# Reading a Modelled Interface: A Minibinder Against a DinB-like Protein

The target is a DinB-like domain-containing protein from Paenibacillus.

Target sequence: MENNRQIRSNIWNTVEDLSDMQINTRVEEGKWTIAQVLEHLYLMEKAITASMSRELNGGEIRPAEEKNFFLTLDRSRSVPAPAPLVPAEGFYTMNELKDKLGESRRTIEELLAGIPDEELAQRSFLHPVFGLMDLRQWLTFIGVHEQRHWGQIEELKMGLPPEE

Starting binder, an 84-residue minibinder and the first baseline: SLRLSEEKAEELFARPPNEDEYLFLAMLIETLQMLIEYMNENGDDEEEEEFVEEMAERVRETFRERFGDNFDDFDDEFFKRLFQ

A model of the two together, with the target as the first chain:
């Protein structure tokens, strides 16, 4: 969790000086705005947290094998997500996104509060590429995913027109 | 490019997928794109071909576990096209 908090802090530091208009500016057709990337992070964390909750409330003991999640990310490219993780079109405010991402982070932190790492390692659910991953590995995946999108946000910020 | 639309998801399931099925597929597409970007930076053509074959087999195995006997309805070409 500490690494994930640092990655999230880096994301906020990158966007903290931007206006609501700037985060909703489409820098390139066919790509997300900064606001849409932030909404996507919320949707992903929320979905993973829901799956963790289901495993903690009824999942079998299923340890997972070690995985290598350290990926080199090309920040010059973005990938559309399928519909449940596609951020809606429209105008997002910075305060709205801060509230959403704060809520999804509090929810996962409250879910995991007081659960020892050893118990987290005993619950797993499938990742469609990596196979069975335990709940610690899913927490690492959240961080890697946000780290990749932090690079995307930095690229989009560099593409913003000068503020008038 | 790797993109899962509602139309392609319906091809997989012979019916509209439910929310959990869409989330599983969404995770697939996001992760494959991350890995493809890694291979484009670090691999050569032979390593890339071996990577695609290995990933297609991994995805097939996880889909078989996730979807059970209904998995046999999935087209082999679908799994290969995930990397195009």
């Amino acid at each position: 969790m500490e690494n994930n908090r640092q990655i999230r802090s880096n994301i906020w530091n990158t966007v903290e000086d931007l206006s609501d208009m700037q985060i909703n500016t489409r820098v390139e057709e066919g790509k997300w705005t900064i606001a849409q990337v932030l909404e996507h992070l919320y949707l992903m964390e929320k979905a993973i947290t829901a799956s963790m909750s289901r495993e903690l409330n009824g999942g079998e003991i299923r340890p997972a094998e070690e995985k290598n999640f350290f990926l080199t990310l090309d920040r010059s490219r973005s990938v559309p997500a399928p519909a449940p993780l596609v951020p809606a079109e429209g105008f997002y405010t910075m305060n709205e996104l801060k509230d959403k991402l704060g809520e999804s982070r509090r929810t996962i932190e409250e879910l995991l509060a007081g659960i020892p790492d050893e118990e987290l390692a005993q619950r797993s659910f499938l990742h469609p590429v990596f196979g069975l991953m335990d709940l610690r590995q899913w927490l690492t995946f959240i961080g890697v995913h946000e780290q990749r999108h932090w690079g995307q946000i930095e690229e989009l910020k560099m593409g913003l027109p000068p503020e008038e | 490019s790797l993109r899962l639309s509602e139309e392609k998801a319906e091809e997989l399931f012979a019916r509209p997928p439910n929310e959990d099925e869409y989330l599983f597929l969404a995770m697939l597409i996001e992760t494959l794109q991350m890995l493809i970007e890694y291979m484009n930076e670090n691999g050569d053509d032979e390593e890339e071909e071996e990577f695609v074959e290995e990933m297609a087999e991994r995805v097939r195995e996880t889909f078989r576990e996730r979807f059970g006997d209904n998995f046999d309805d999935f087209d082999d070409e679908f799994f290969k096209r995930l990397f195009q």

Nothing here was measured in a lab: the structures are computed, and each mutation's effect is judged by how a structure prediction model rates the interface.

1. The first mutant is F24I/E37R, with both changes on the binder's helix 2. In terms of binding, it is predicted to be a step backward from the baseline, so neither mutation is kept. In the baseline, F24 packs against the target's L126 and P128, while E37 forms a salt bridge with the target's R148. The model finds no reliable placement for the mutant, so its new contacts can't be read. A likely problem is charge: R37 would bring a positive side chain to a spot where the target already has one. Isoleucine also gives up the aromatic ring of F24, and the two effects can't be separated.

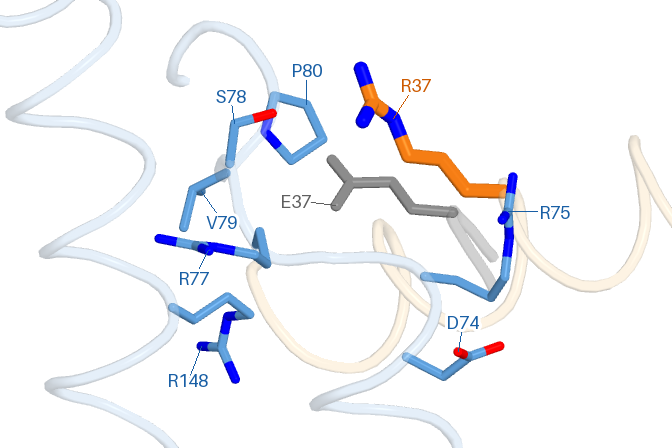
Close-up of E37R, with the old side chain in gray, the new one in orange and target residues including R148, D74 and V79 in blue. These views use one predicted model apiece and draw its polar contacts as dashes; only those that persist from model to model count as bonds in the text.

2. Next comes D20R/E30D, again on helix 2. It seems that this variant binds the target far less strongly than the baseline, as the model predicts it, and the baseline stands. D20 starts in a salt bridge with the target's R54. E30 hydrogen-bonds to three target histidines, H40, H145 and H149, and packs on M44 and H145. The mutant's pose is too uncertain to show what replaces these contacts. D20R reverses a charge that faced an arginine, which probably hurts; E30D keeps its charge but shortens the side chain. Either could contribute.

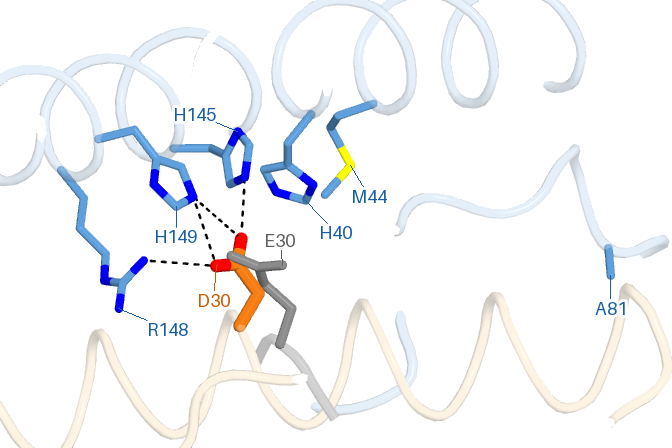
Close-up of E30D beside the target's H40, M44, H145 and H149.

3. The L4I/T62N mutant changes a loop residue near the binder's start and a residue on helix 3. When the pair is introduced into the baseline, predicted binding to the target holds steady, and the baseline is left as it was. L4 packs on the target's P82, a contact that I4 doesn't reliably keep. T62 packs on P128 and its side chain hydrogen-bonds to that residue's backbone. N62 does both and adds a hydrogen bond to the backbone of V129. Asparagine is also a small polar residue, which probably explains why it can stand in for threonine here.

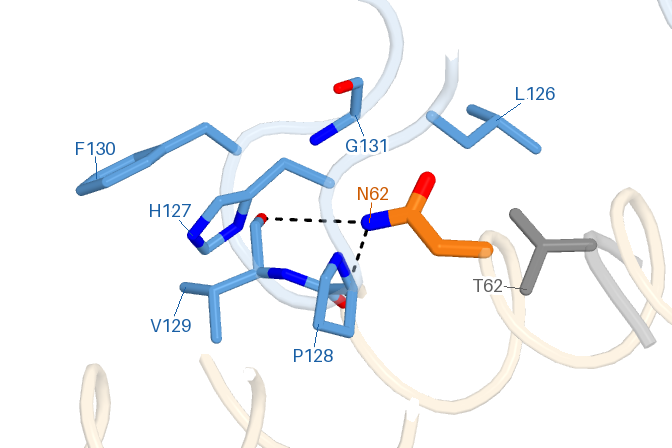
Close-up of T62N beside the target's L126, P128, V129 and F130.

4. L2I/D20A/E30Q combines one loop mutation with two on helix 2. What this variant does to predicted binding, relative to the baseline, is reduce it by a large margin, and all three mutations are dropped. L2 makes only slight contact with the target's V79 and P80, so it has little to lose. D20A removes the charge that pairs with R54. E30Q keeps a polar side chain of similar size among the histidines but loses the negative charge, which may matter there. With no dependable pose for the mutant, the blame can't be divided.

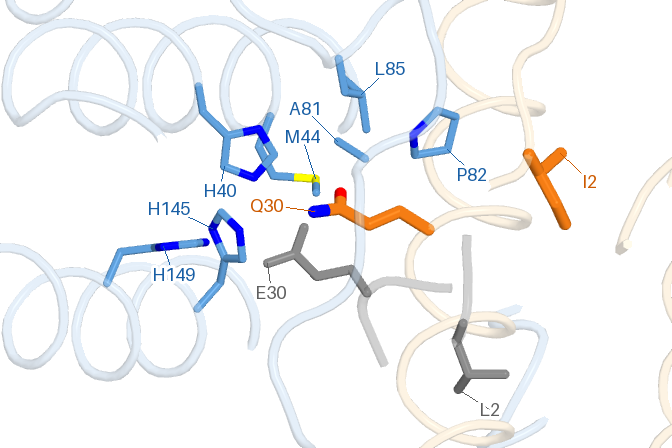
Close-up of E30Q and L2I, with the target's H40, M44, P82, H145 and H149 among the residues drawn.

5. Y22I/F24I/V59P swaps two aromatic residues on helix 2 and puts a proline into helix 3. Against the target, the variant is predicted to perform far worse than the baseline, which remains in place. Y22 packs on the target's P84, F24 on L126 and P128, and V59 lightly touches P128 and V129. The model offers no trustworthy arrangement for the mutant. Proline tends to disrupt helices, so V59P may do damage beyond its own small contact, but the two lost rings are also candidates.

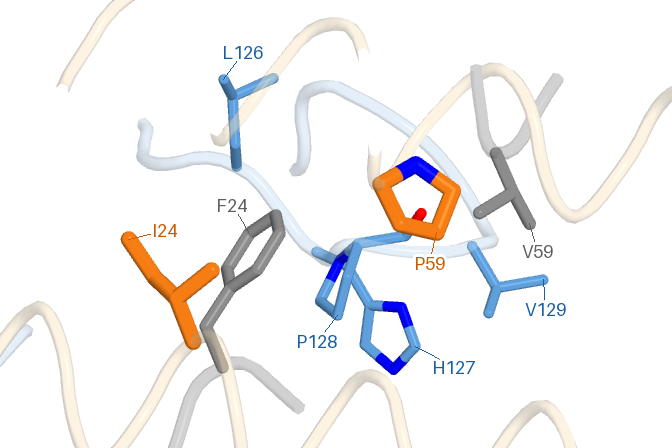
Close-up of F24I and V59P beside the target's L126, H127, P128 and V129.

6. Y22V/F24I leaves helix 3 alone and replaces the same two aromatics. In terms of binding, it is predicted to be a large step backward from the baseline, and neither mutation is carried forward. Without the proline in the mix, replacing both rings still goes with a heavy loss. Valine and isoleucine are greasy but not aromatic, so they probably make poorer partners for the prolines P84 and P128. The mutant's own contacts remain unresolved, and the test doesn't say which ring matters more.

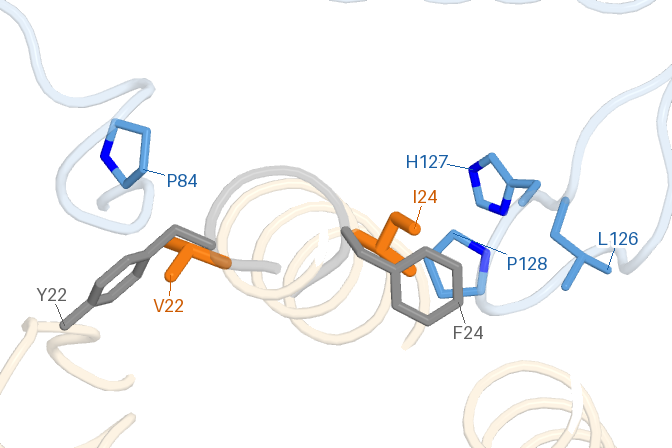
Close-up of Y22V and F24I, laid onto the earlier design's pose, beside the target's P84, L126, H127 and P128.

7. E30D/E37R pairs two mutations already seen in other company. It seems that this variant binds the target less strongly than the baseline, again as a prediction, so E30 and E37 both stay. This time the contacts are readable. D30 keeps its hydrogen bonds to H40, H145 and H149, but packs on H40 instead of M44 and H145. R37 gives up the salt bridge with R148 and forms one with the target's E155. Opposite charges still pair, then, yet the new partner doesn't appear to make up for the changes.

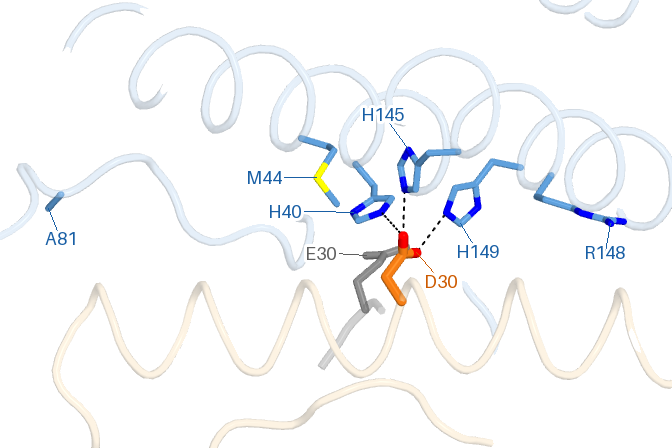
Close-up of E30D beside the target's H40, M44, H145, R148 and H149.

8. L23V/A26P/M27H rewrites the greasy middle of helix 2. When these three are introduced into the baseline, predicted binding to the target declines sharply, and none is retained. L23 packs on A47 and L85, A26 on P82 and L85, and M27 on a wide patch: M44, I48, H127, P128, W138 and F141. Histidine is more polar than methionine and looks ill suited to that patch, while proline in mid-helix is a risk to the helix itself. No credible pose emerges to tell them apart.

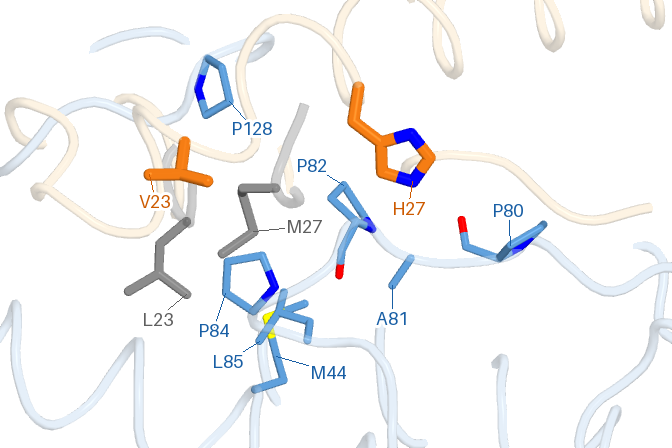
Close-up of L23V and M27H, laid onto the earlier design's pose, with the target's M44, P82, P84, L85 and P128 among the residues drawn.

9. L2A/A26S/E65K spreads its changes over the first loop, helix 2 and helix 3. What this variant does to predicted binding, relative to the baseline, is reduce it, and the baseline is unchanged. L2 has only a faint contact to give up. A26 sits against P82 and L85, where serine adds a polar group. E65 packs on L126 and forms a salt bridge with the target's R62; lysine would set two positive charges against each other. That reversal is a plausible cause, though the mutant's placement is unclear.

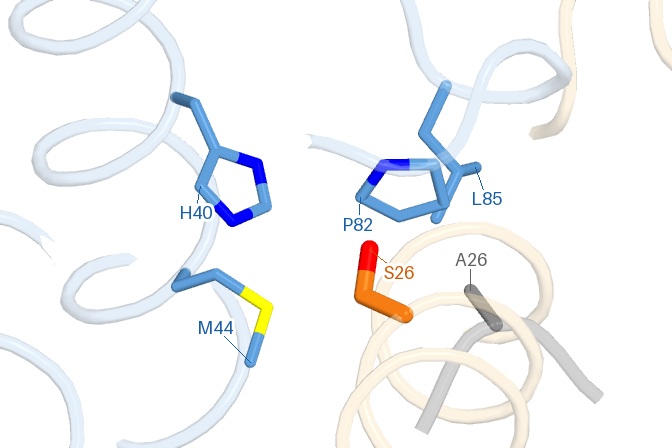
Close-up of A26S beside the target's H40, M44, P82 and L85.

10. A26S/E30R puts serine at 26 again, now with a charge reversal at 30. Against the target, the variant is predicted to perform far worse than the baseline, and both original residues stay. E30 is the residue that hydrogen-bonds to H40, H145 and H149. Arginine is larger and positively charged, so it probably fits poorly in a pocket occupied by a glutamate. A26S may add to the loss, and the model gives no firm pose to settle the matter.

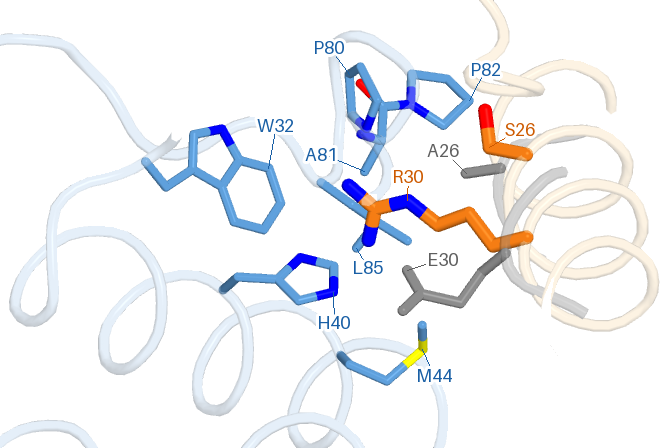
Close-up of A26S and E30R, laid onto the earlier design's pose, with the target's H40, M44, P82 and L85 among the residues drawn.

11. F24L/E37N returns to two helix 2 positions with new side chains. In terms of binding, it is predicted to be a large step backward from the baseline, so F24 and E37 remain. Leucine is still greasy but has no ring to lay against L126 and P128. Asparagine is polar but uncharged, so it can't form the salt bridge that E37 makes with R148. Both losses are reasonable suspects, and the mutant's contacts can't be resolved.

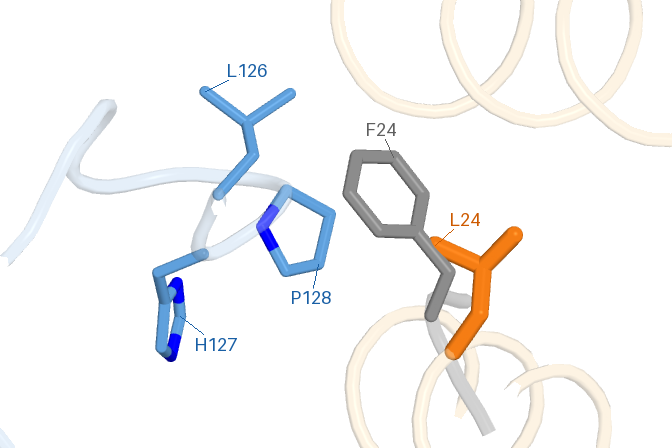
Close-up of F24L beside the target's L126, H127 and P128.

12. Y22A/L23F trims one helix 2 side chain and enlarges its neighbor. It seems that this variant binds the target far more strongly than the baseline, by the model's prediction, and it becomes the new baseline with both mutations carried forward. A22 only grazes A81 and P84, where Y22 packed on P84. F23 packs on A47 but not, in this pose, on L85. The binder also shifts on the target. Counting these contacts doesn't explain so large a gain; a better overall fit is possible, and the pair can't be split.

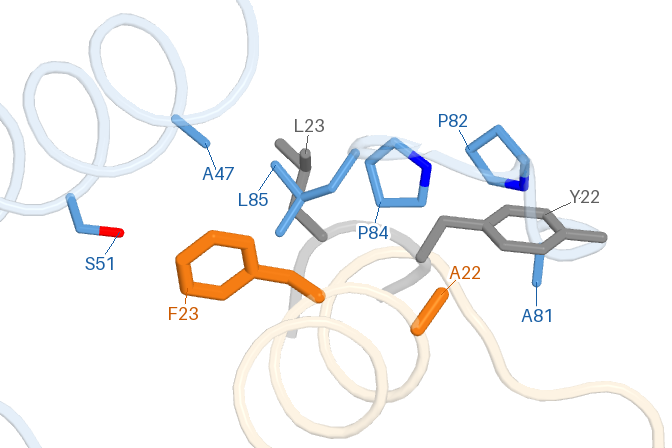
Close-up of Y22A and L23F, with the target's A47, P82, P84 and L85 among the residues drawn.

13. F24M/E37D/R66Y is built on that new baseline. When the three are introduced, predicted binding to the target declines sharply, and none is kept. F24 now packs on H127 as well as L126 and P128; methionine is greasy but not aromatic. E37D preserves the negative charge facing R148 on a shorter side chain. R66, on helix 3, packs on the target's F69 and L126 before the change to tyrosine. The mutant has no dependable pose, so the cause stays open.

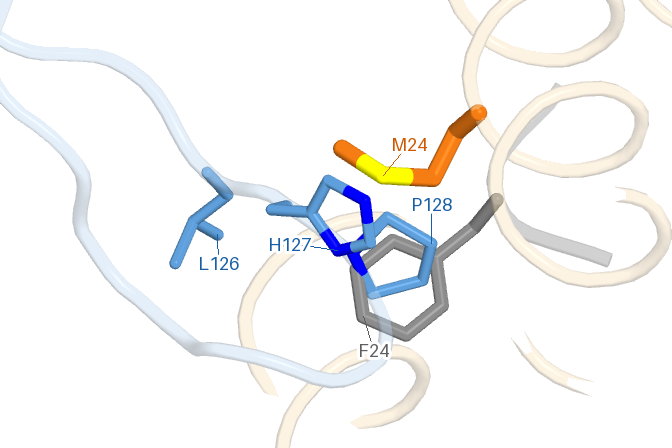
Close-up of F24M beside the target's L126, H127 and P128.

14. E10Q/M27L/R66K touches all three helices. What this variant does to predicted binding, relative to the baseline, is improve it, and all three mutations join the baseline. Residue 10 has no steady target contact before or after. L27 keeps M44, P128, W138 and F141 but loses I48 and H127. K66 only brushes L126, where R66 packed on it and on F69. Meanwhile F23 regains L85. Leucine evidently suits the greasy patch, but the contacts don't show which mutation brings the gain.

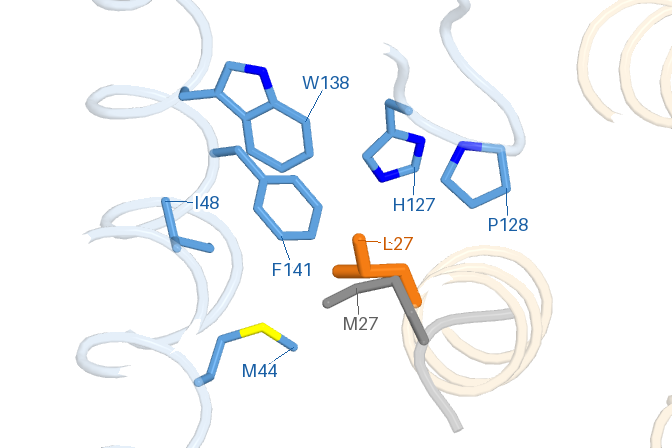
Close-up of M27L beside the target's M44, I48, P128, W138 and F141.

15. L28I/L35R/K66F alters two leucines on helix 2 and the new lysine on helix 3. Against the target, the variant is predicted to perform far worse than the baseline, which keeps all three residues. L28 packs on P128 and L35 on F130, while K66 barely meets L126. L35R is the most drastic change, placing a charge where a greasy side chain met an aromatic one, and may well be costly. Without a reliable pose, that remains a guess.

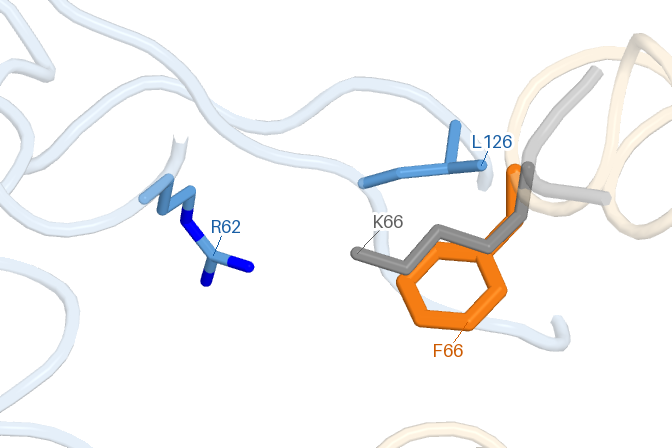
Close-up of K66F, laid onto the earlier design's pose, beside the target's R62 and L126.

16. D20E/L25V/R58Q makes three modest swaps. In terms of binding, it is predicted to be a step backward from the baseline, and none is adopted. In this baseline neither D20 nor L25 holds a steady target contact, and their replacements don't either. Q58 lightly touches P128, V129, F130 and G131, one residue more than R58. The binder shifts: L35 gains L73, and M55 and V59 gain V129, while F23 loses L85 and T62 loses L126. Gains and losses are mixed, so the contacts don't account for the decline.

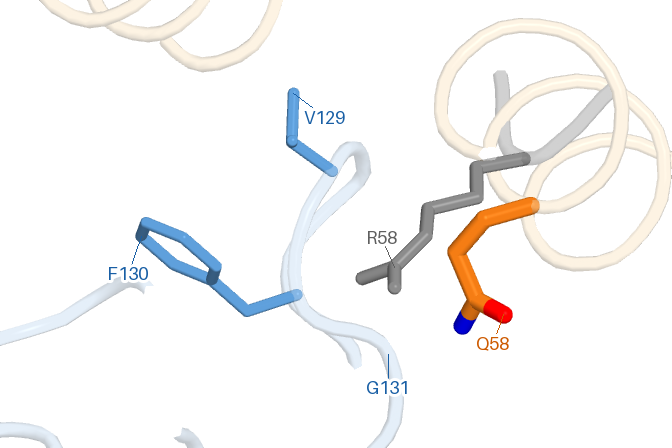
Close-up of R58Q beside the target's V129, F130 and G131, with the old binder laid onto the new pose.

17. R3K/M34E/R58Q changes the first loop, helix 2 and helix 3. It seems that this variant binds the target far less strongly than the baseline, in the model's view, and the baseline holds. Residue 3 has no steady contact either way. E34 still packs on R148 and adds a salt bridge with it, which looks good in isolation. But the pose moves: F23 gains M44 and L27 gains H127, while F24 loses H127, E30 loses its packing on H145 and T62 loses L126. The lost contacts may outweigh the new charge pair.

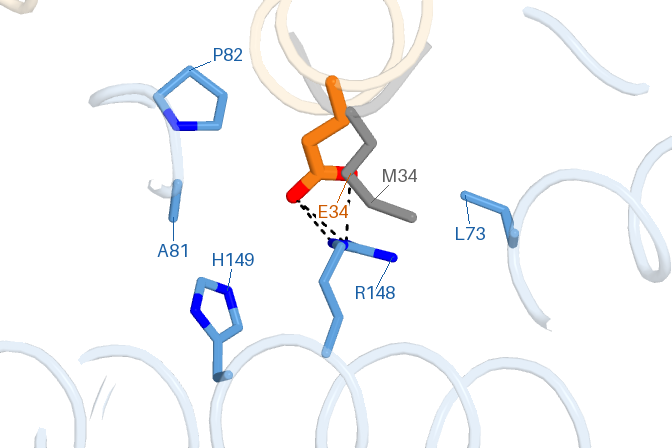
Close-up of M34E, with the target's L73, P82, R148 and H149 among the residues drawn and the old binder laid onto the new pose.

The overall best is the mutant from trial 14, which carries Y22A, L23F, E10Q, M27L and R66K. It is predicted to be far better than the starting design.

Final binder sequence: SLRLSEEKAQELFARPPNEDEAFFLALLIETLQMLIEYMNENGDDEEEEEFVEEMAERVRETFREKFGDNFDDFDDEFFKRLFQ

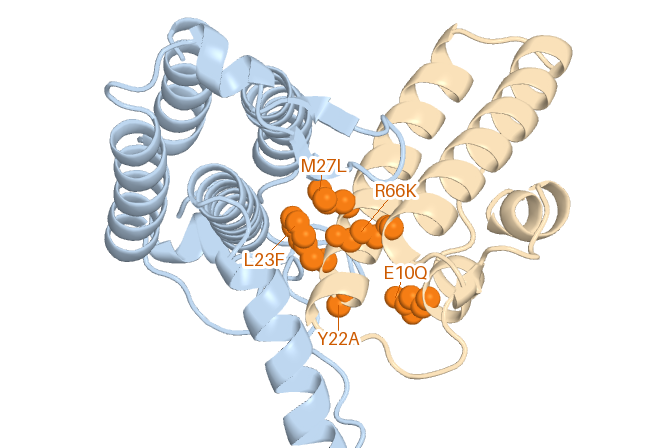
The whole final complex, with the target in pale blue, the binder in pale orange and the side chains that differ from the start as orange spheres.

What does this target want from a binder? The predictions favor a helix 2 that carries most of the interface. Its greasy face should include phenylalanine at 23, against A47 and L85, and at 24, against L126, H127 and P128. Isoleucine, leucine and methionine at 24 all appear only in losing mutants. Leucine at 27 suits the patch of M44, P128, W138 and F141, and a small alanine at 26 is favored over serine or proline. Alanine at 22 is favored only alongside F23, since the two arrived together.

Two acids on the same helix look worth keeping: E30 among H40, H145 and H149, and E37 opposite R148. Every replacement tried at either position lost ground, even aspartate, though always with other mutations present. On helix 3, a small polar residue at 62 can reach the backbone of P128, and threonine and asparagine look interchangeable there.

The predictions advise against positive charge at 30 or 37, proline within the helices, and polar or charged residues on the greasy face. They also warn against judging a mutation by one new contact, because M34E gained a salt bridge in a mutant that fared far worse. Since every trial combined mutations, these are leads to test one at a time.